Side-chain replacements in a nanobody against a DUF86 protein

The target was a bacterial DUF86 domain-containing protein.

Target sequence: MKTDKTYLEDILEAIRRIQEYTSDGEEAFFRSTMIQDAVIRNFEVIGEAAGKLSLRARLNRNIPWRQIIAFRNVLIHDYGNVNLKIVWRTVRDELPTLKRELEQYLQGRLEDDEPVTGL

Starting nanobody (VHH) binder, numbered sequentially along the chain: QVQLVESGGGLVQAGGSLRLSCAASGFISVFNWRAWYRQAPGKEREWVAAIGIDGSETKYADSVKGRFTISRDNAKNTVYLQMNSLKPEDTAVYYCYVNSYESYWGQGTQVTVSA

Computed backbone of the complex, before any changes:
């Protein structure tokens, strides 16, 4: 049975893989279905691992876990490439922040606040 | 920085309808949820409705279920509140709220429902 720590480490590894696969930049990402599929698969791994976190772990931080889990639904598409721009934006603009927040969580430096009303 | 601008408020007769919009500018994390809150004079601000990233996960306060519908258009970075069958008790300032790693509030738009 995996712990919350193990799931967080799985998410960090998936982020590392995505960043590795996209290291050649935006144009290479949009030209390669292999890179695109690998990136999307690792976002699915992120969502799956996040969904297995305990409620206590998810409530312990200001990380938007519910939206990270639901991001998989944004990625799924009947006809291929329509969401590739949001995938790339997520790689470029979101993964560094998420990685930093997870590293801080694992180091025990995160604030102890309850979530505000909402989803 | 992030700015949330509400629009669509106004004066309407009971039983009428209004549609509120909240357009966001600036960078907001992809991993966000959005909500509407309202505050009537002399009362605490109260939650009205919320919507998740993909638009399919919605929640409503009991007082507005069946009358109000929240929706979002991610391409326009805008969230909407369709308000039908309005009642005088719906009179309030309505606030847009966006949450991710940080919270953002709009300036509010007045909705007044006359009997």
């Amino acid at each position: 049975m995996k712990t919350d720590k193990t799931y967080l480490e799985d998410i960090l590894e998936a982020i590392r893989r995505i960043q590795e696969y996209t290291s050649d930049g935006e144009e290479a990402f949009f030209r390669s279905t292999m890179i695109q599929d690998a990136v999307i698969r690792n976002f699915e791994v992120i969502g799956e691992a996040a969904g297995k976190l305990s409620l206590r772990a998810r409530l312990n931080r200001n990380i938007p876990w519910r939206q990270i889990i639901a991001f998989r639904n944004v990625l799924i598409h009947d006809y291929g490439n329509v969401n590739l721009k949001i995938v790339w934006r997520t790689v470029r603009d979101e993964l560094p922040t998420l990685k930093r927040e997870l590293e801080q969580y694992l180091q025990g430096r995160l604030e102890d606040d309850e979530p505000v009303t909402g989803l | 920085q992030v700015q949330l601008v509400e629009s669509g408020g106004g004066l309407v007769q009971a039983g009428g309808s209004l549609r509120l919009s909240c357009a966001a500018s600036g960078f907001i994390s992809v991993f966000n949820w959005r909500a509407w809150y309202r505050q009537a004079p002399g009362k605490e601000r109260e939650w009205v409705a919320a919507i998740g990233i993909d638009g399919s996960e919605t929640k409503y306060a009991d007082s507005v279920k069946g009358r109000f519908t929240i929706s979002r258009d991610n391409a326009k970075n805008t969230v909407y509140l369709q308000m039908n069958s309005l009642k005088p008790e719906d009179t309030a300032v309505y606030y847009c709220y966006v949450n991710s790693y940080e919270s953002y509030w709009g300036q509010g738009t007045q909705v007044t429902v006359s009997a």

All structures and binding outcomes described here were computed, and none was tested by experiment.

Mutant 1. Scoring of the binder replacements S29H and E57I placed their predicted binding about level with that of the starting design, which remained the current lead. In CDR1, histidine kept the hydrogen bond that serine had made to target E94 and also lay against E94 and T97. In CDR2, isoleucine gave up the glutamate's salt bridge to target R66 and its contact with L119, and only grazed A70. The changes may have offset each other, or neither may have mattered much.

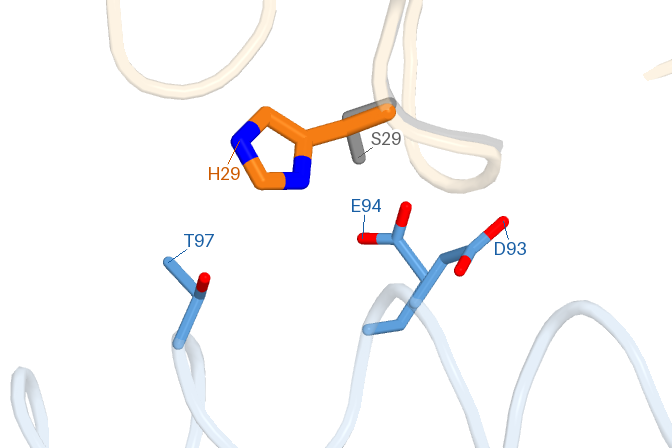
S29H near target D93, E94 and T97, with the old side chain in gray, the new one in orange and target residues in blue. These views use one predicted model apiece and draw its polar contacts as dashes; the discussion ignores those that don't recur across predictions.

Mutant 2. The predicted consequence of I53S was greatly weakened binding. In CDR2, I53 had rested against the helical target residues Q67, A70 and V74, while its backbone formed a hydrogen bond to Q67. With serine, the model could not place the binder reliably. A small polar side chain probably left this largely nonpolar patch uncovered.

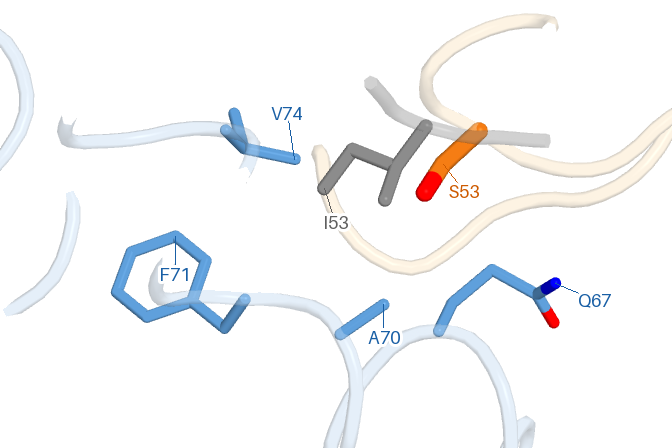
I53S beside target Q67, A70, F71 and V74.

Mutant 3. Following E57D, the modelled complex showed improved binding, and this mutant became the current lead. Aspartate preserved the negative charge in CDR2 on a side chain one methylene shorter. The salt bridge to target R66 dwindled to a marginal contact, and the contact with target L119 disappeared. These losses did not explain the improvement.

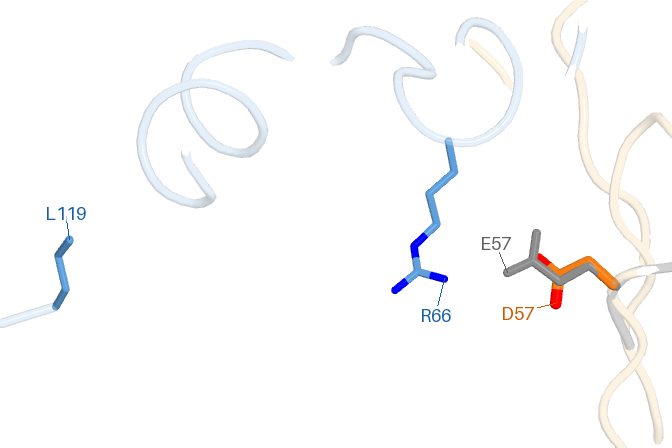
E57D with target R66 and L119.

Mutant 4. According to the model, I53V likely diminished binding by a wide margin, and it was discarded. Valine retained the backbone hydrogen bond to target Q67 and the contacts with Q67 and A70. It even reached target V74, which isoleucine did not in the current lead. The contacts thus gave no reason for the decline, although a side chain one carbon smaller may have fitted the helix less closely.

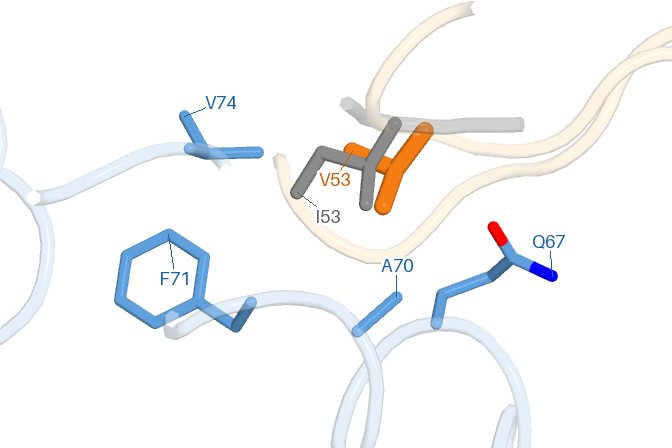
I53V beside target Q67, A70, F71 and V74.

Mutant 5. The complex bearing F31L was predicted to be far looser than that of the current lead. F31, in CDR1, had occupied a site lined by target P64, Q67, I68, F71, T90 and E94, and the leucine mutant found no dependable binding position. Leucine is hydrophobic but smaller than phenylalanine and lacks its flat ring, which suggested that the site needed size and shape as well as nonpolar character.

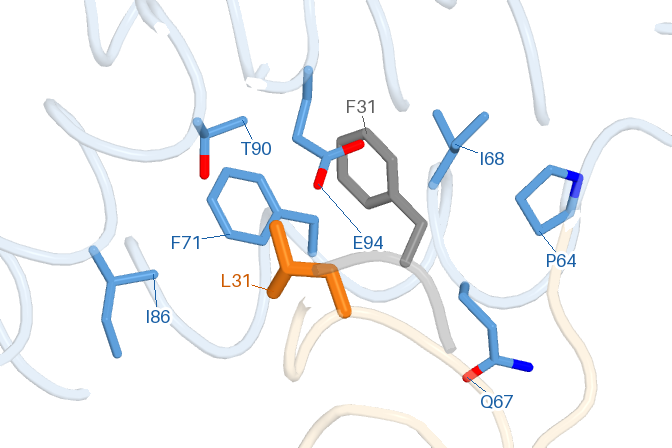
F31L, laid onto the earlier design's pose, among target P64, Q67, I68, F71, I86, T90 and E94.

Mutant 6. Scoring of S100I put its predicted binding far below that of the current lead. S100, in CDR3, had only brushed N62 and P64 in a target loop, yet with isoleucine the binder's placement became uncertain. So little contact could hardly account for the loss. The larger, branched side chain may have crowded the target or altered the shape of CDR3.

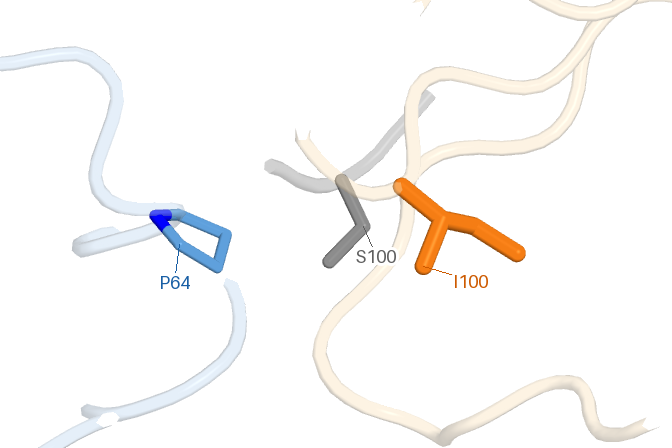
S100I, laid onto the earlier design's pose, next to target P64.

Mutant 7. The computed consequence of S29A was weakened binding, so the current lead stood. Removing the hydroxyl from this CDR1 residue reduced its hydrogen bond with target E94 to a faint contact. Elsewhere, binder Y101 and the backbone of F31 gained hydrogen bonds to E94, D57 formed a salt bridge with target R66, and I53 lost contact with target A70. The gains evidently did not compensate. Since histidine had kept the bond in mutant 1, position 29 appeared to benefit from a donor for the target carboxylate.

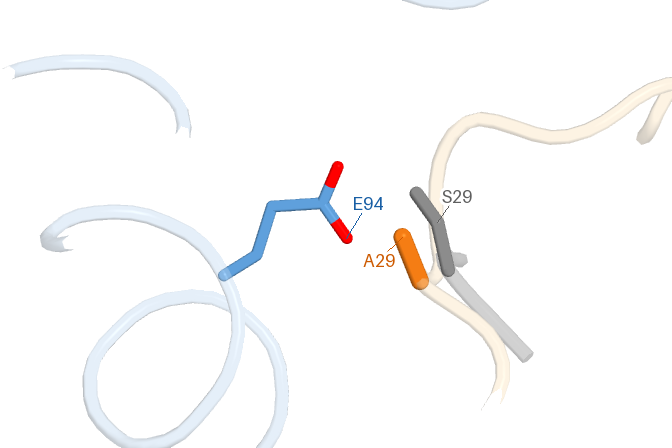
S29A next to target E94.

Mutant 8. Following V30I and G55E together, the complex showed improved predicted binding, and both were carried into the new lead. In CDR1, isoleucine kept valine's contact and backbone hydrogen bond with target E94, while trading target F71 for R89 and T90. Position 55, in CDR2, made no lasting target contact as either glycine or glutamate. Binder D57 gained a salt bridge to target R66, whereas D54 stopped resting against target N73 and Y101 lost its backbone hydrogen bond to target N62. The longer side chain at 30 may have suited the target helix, but neither replacement was tested alone.

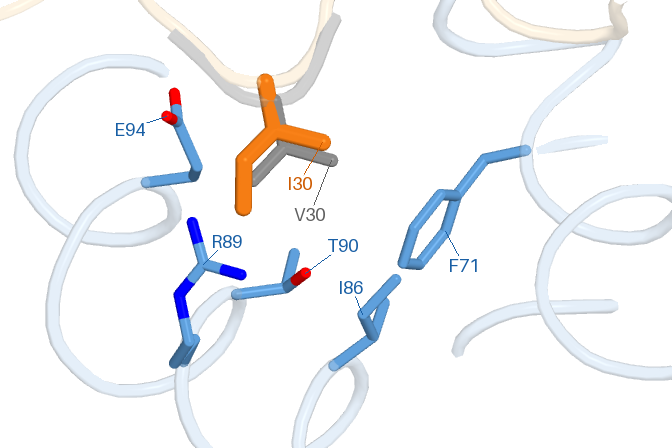
V30I among target F71, I86, R89, T90 and E94.

Mutant 9. From the model, F31W with D57V likely had little net effect on binding, and the pair was not adopted. Tryptophan preserved all of phenylalanine's contacts and extended to target L98. Valine abandoned the salt bridge to target R66 and made no steady contact of its own, while binder D54 settled against target N73 again. The site around position 31 could apparently house a larger aromatic ring, though a gain at one position might have masked a loss at the other.

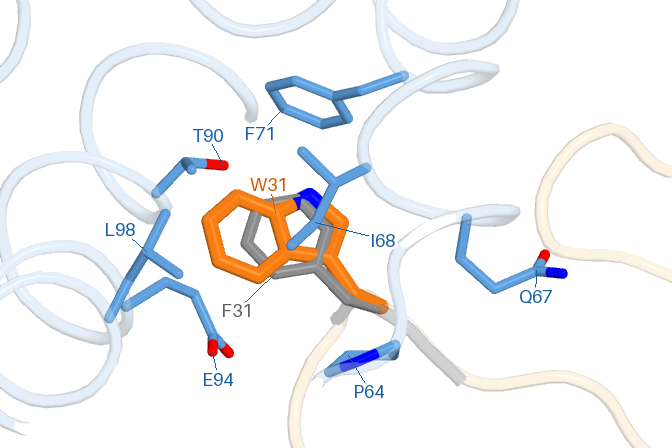
F31W among target P64, Q67, I68, F71, T90, E94 and L98.

Mutant 10. The modelled complex bearing N99K was about as tight as that of the current lead, which was kept. Asparagine at this CDR3 position had no persistent contact with the target, and lysine merely skimmed target N62. The added positive charge found no acidic partner on the target, consistent with a position at the margin of the interface.

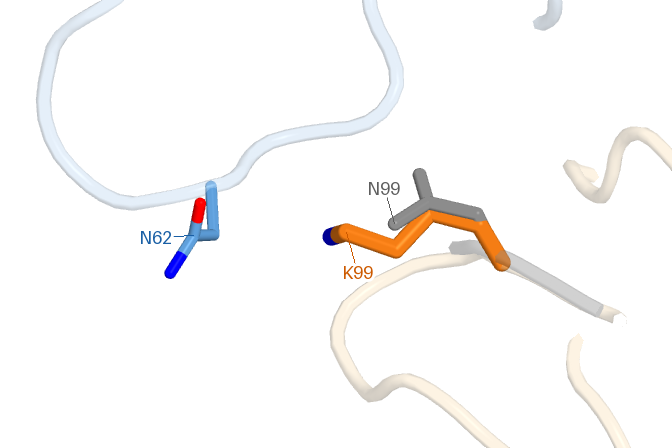
N99K near target N62.

Mutant 11. Scoring of F31E ranked it far beneath the current lead in predicted binding. The ring's contacts, including those with target P64, I68 and F71, gave way to a complex that could not be modelled with confidence. A carboxylate is costly to strip of water in such nonpolar surroundings, and it would probably also have been repelled by target E94.

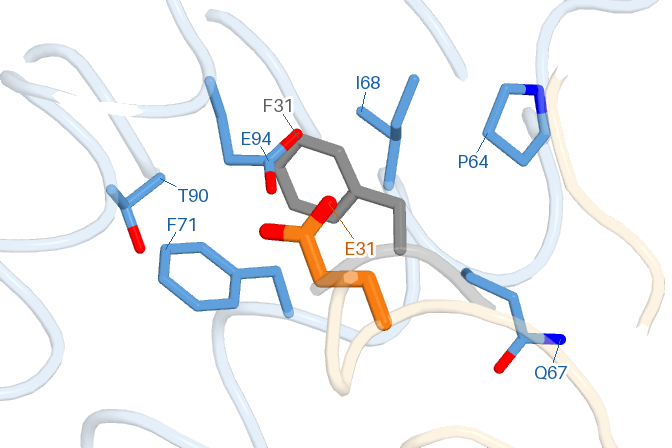
F31E, laid onto the earlier design's pose, among target P64, Q67, I68, F71, T90 and E94.

Mutant 12. The expected consequence of W33L was essentially preserved binding, and the current lead did not change. Tryptophan at this CDR1 position had leaned on target Q67, which leucine scarcely reached. Contact between the large indole ring and Q67 therefore seemed to contribute little.

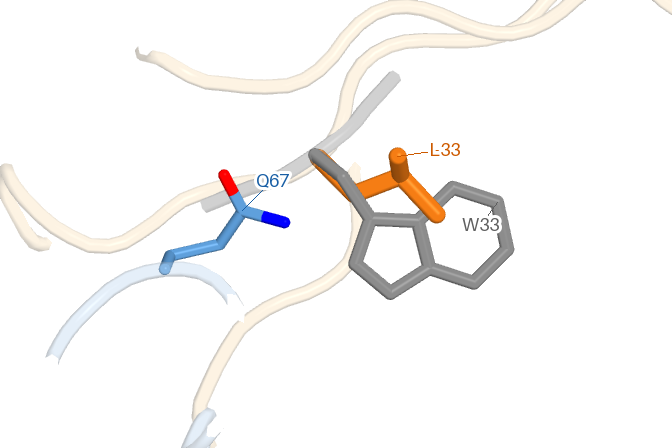
W33L next to target Q67.

Mutant 13. Following N32D and W33I, the complex showed severely impaired binding in the prediction. Position 32, in CDR1, grazed target Q67 both before and after, and isoleucine at 33 made only the light contact with Q67 that leucine had made. The contacts therefore did not explain the outcome. Either the new negative charge or the β-branched side chain might have disturbed the loop carrying F31, but their effects could not be separated.

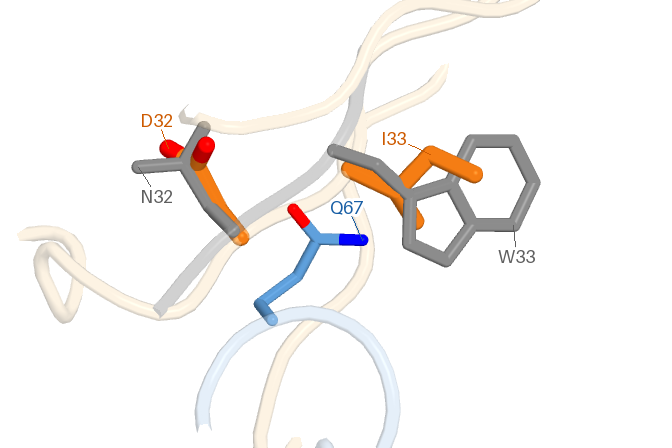
N32D and W33I near target Q67.

Mutant 14. By the model's account, F31R with S100Y likely diminished binding greatly. No trustworthy arrangement of the complex emerged to replace F31's extensive contacts or S100's slight ones with target N62 and P64. Arginine brought charge to a largely nonpolar site, and tyrosine brought bulk where isoleucine had already fared poorly. Either could have been responsible.

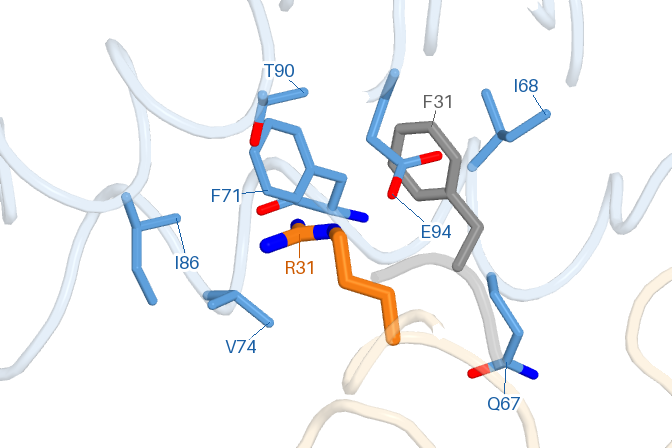
F31R, laid onto the earlier design's pose, among target Q67, I68, F71, V74, I86, T90 and E94.

Mutant 15. The complex bearing F31Y and D57W was expected to be much looser than that of the current lead. The binder had no well-defined position, so neither the aromatic contacts at 31 nor the salt bridge from 57 to target R66 could be confirmed. Tyrosine's hydroxyl may have been unwelcome near target I68 and F71, or tryptophan may have been too bulky at 57. Loss of the salt bridge seemed an insufficient reason, since mutants 1 and 9 had done without it.

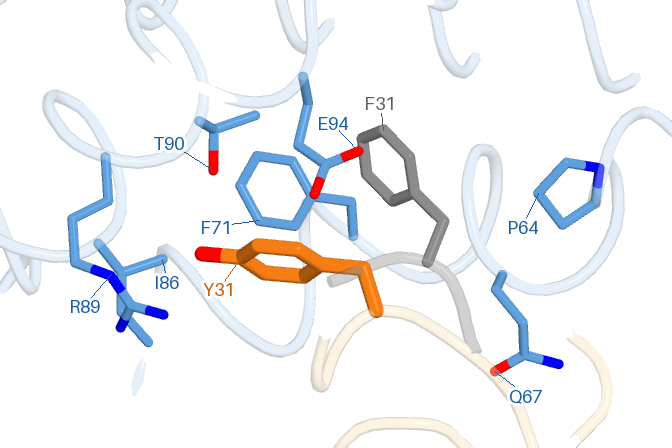
F31Y, laid onto the earlier design's pose, among target P64, Q67, F71, I86, R89, T90 and E94.

Mutant 16. Scoring of S29E with S100W left predicted binding far short of the current lead's, with no reliable model of the complex. Glutamate replaced the hydrogen-bond donor facing target E94 with a like charge, which would be expected to repel it. Tryptophan added considerable bulk where serine had lightly met target N62 and P64. Both were plausible causes, and neither was isolated.

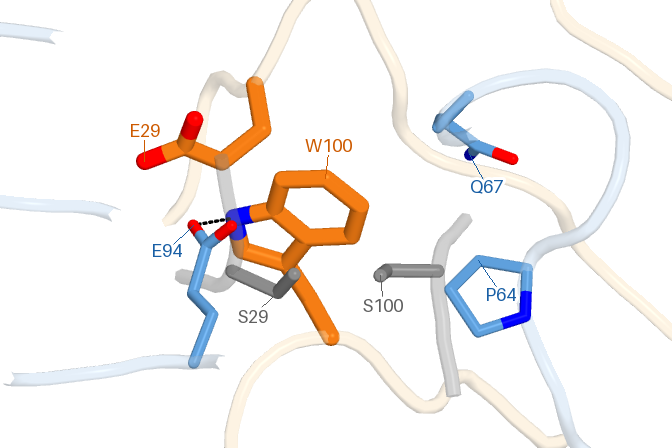
S29E and S100W with target P64, Q67 and E94.

Mutant 17. The modelled consequence of I53Q was sharply weakened binding. In the current lead, isoleucine lay across target Q67, A70, F71 and V74. Glutamine kept only the backbone hydrogen bond to Q67, and the neighbouring binder residue D54 lost its hydrogen bond to target N73. Taken with the serine and valine mutants, this suggested that the patch required both the nonpolar character and the particular size and shape of isoleucine.

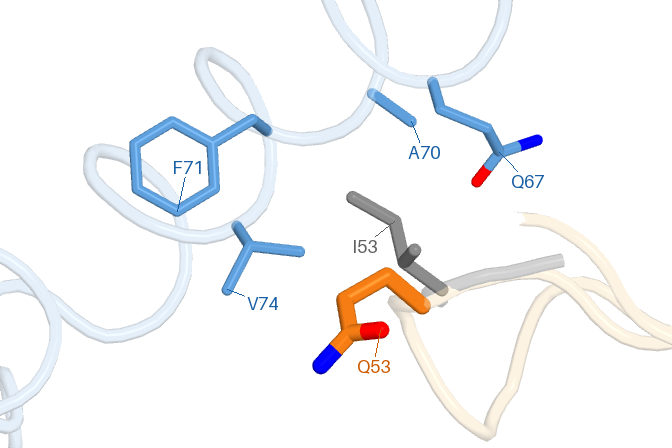
I53Q beside target Q67, A70, F71 and V74.

Mutant 18. Following N32S, the complex showed improved computed binding, and the replacement was retained. Serine, like asparagine, made only glancing contact with target Q67, and the differences appeared elsewhere. Binder F27 came to rest against target E94, D54 lay against target N73, and the backbone of framework residue A75 formed a hydrogen bond to target R89. The smaller side chain may have let CDR1, and with it the whole binder, seat more favorably.

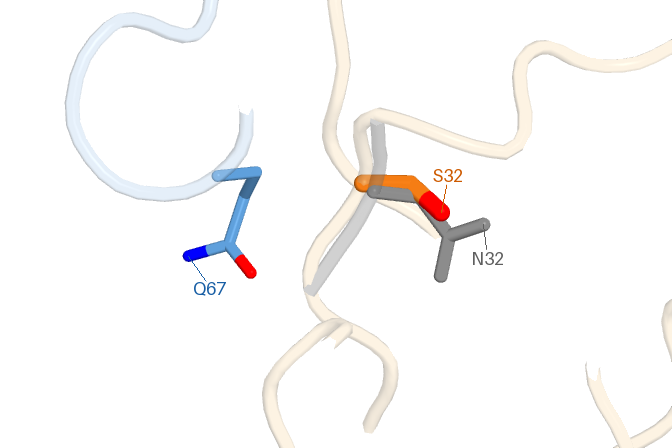
N32S next to target Q67.

The best design overall was mutant 18, which carried V30I, N32S, G55E and E57D. Its predicted binding was far better than that of the starting design, and its interface was modelled with confidence.

Final binder sequence: QVQLVESGGGLVQAGGSLRLSCAASGFISIFSWRAWYRQAPGKEREWVAAIGIDESDTKYADSVKGRFTISRDNAKNTVYLQMNSLKPEDTAVYYCYVNSYESYWGQGTQVTVSA

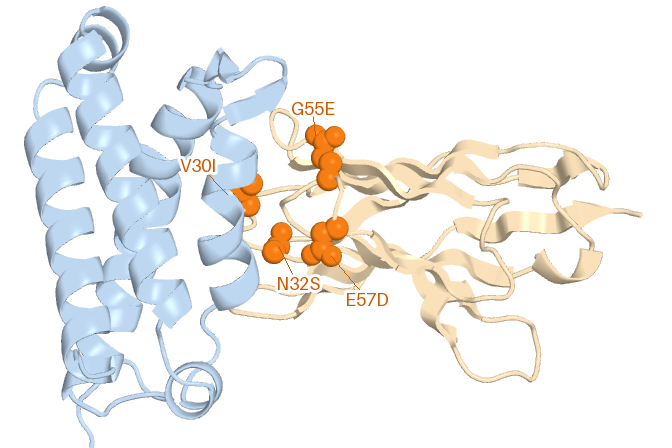
The whole final complex, with the target in pale blue, the binder in pale orange and the side chains that differ from the start as orange spheres.

On this largely helical target surface, the predictions favored a binder built around two hydrophobic side chains. Position 31 called for a large aromatic ring among target P64, Q67, I68, F71, T90 and E94. Phenylalanine served, and tryptophan was tolerated in a double mutant. Position 53 called for isoleucine against target Q67, A70, F71 and V74.

Around these, the predictions favored a hydrogen-bond donor at 29 for target E94, serine at 32 and 100, and aspartate at 57 near target R66, although that salt bridge did not appear essential. Isoleucine at 30 and glutamate at 55 were favored as a pair. Binder F27 against target D93 and E94, D54 bonded to target N73, and Y101 against target I63, P64, T97 and E101 also carried the final interface, but were never varied. Leucine at 33 and lysine at 99 made little difference.

The predictions argued against leucine or glutamate at 31, smaller or polar residues at 53, alanine at 29 and isoleucine at 100. Arginine or tyrosine at 31, glutamate at 29, aspartate at 32, isoleucine at 33, tryptophan at 57 and aromatic residues at 100 also warranted caution, though each was seen only alongside another replacement.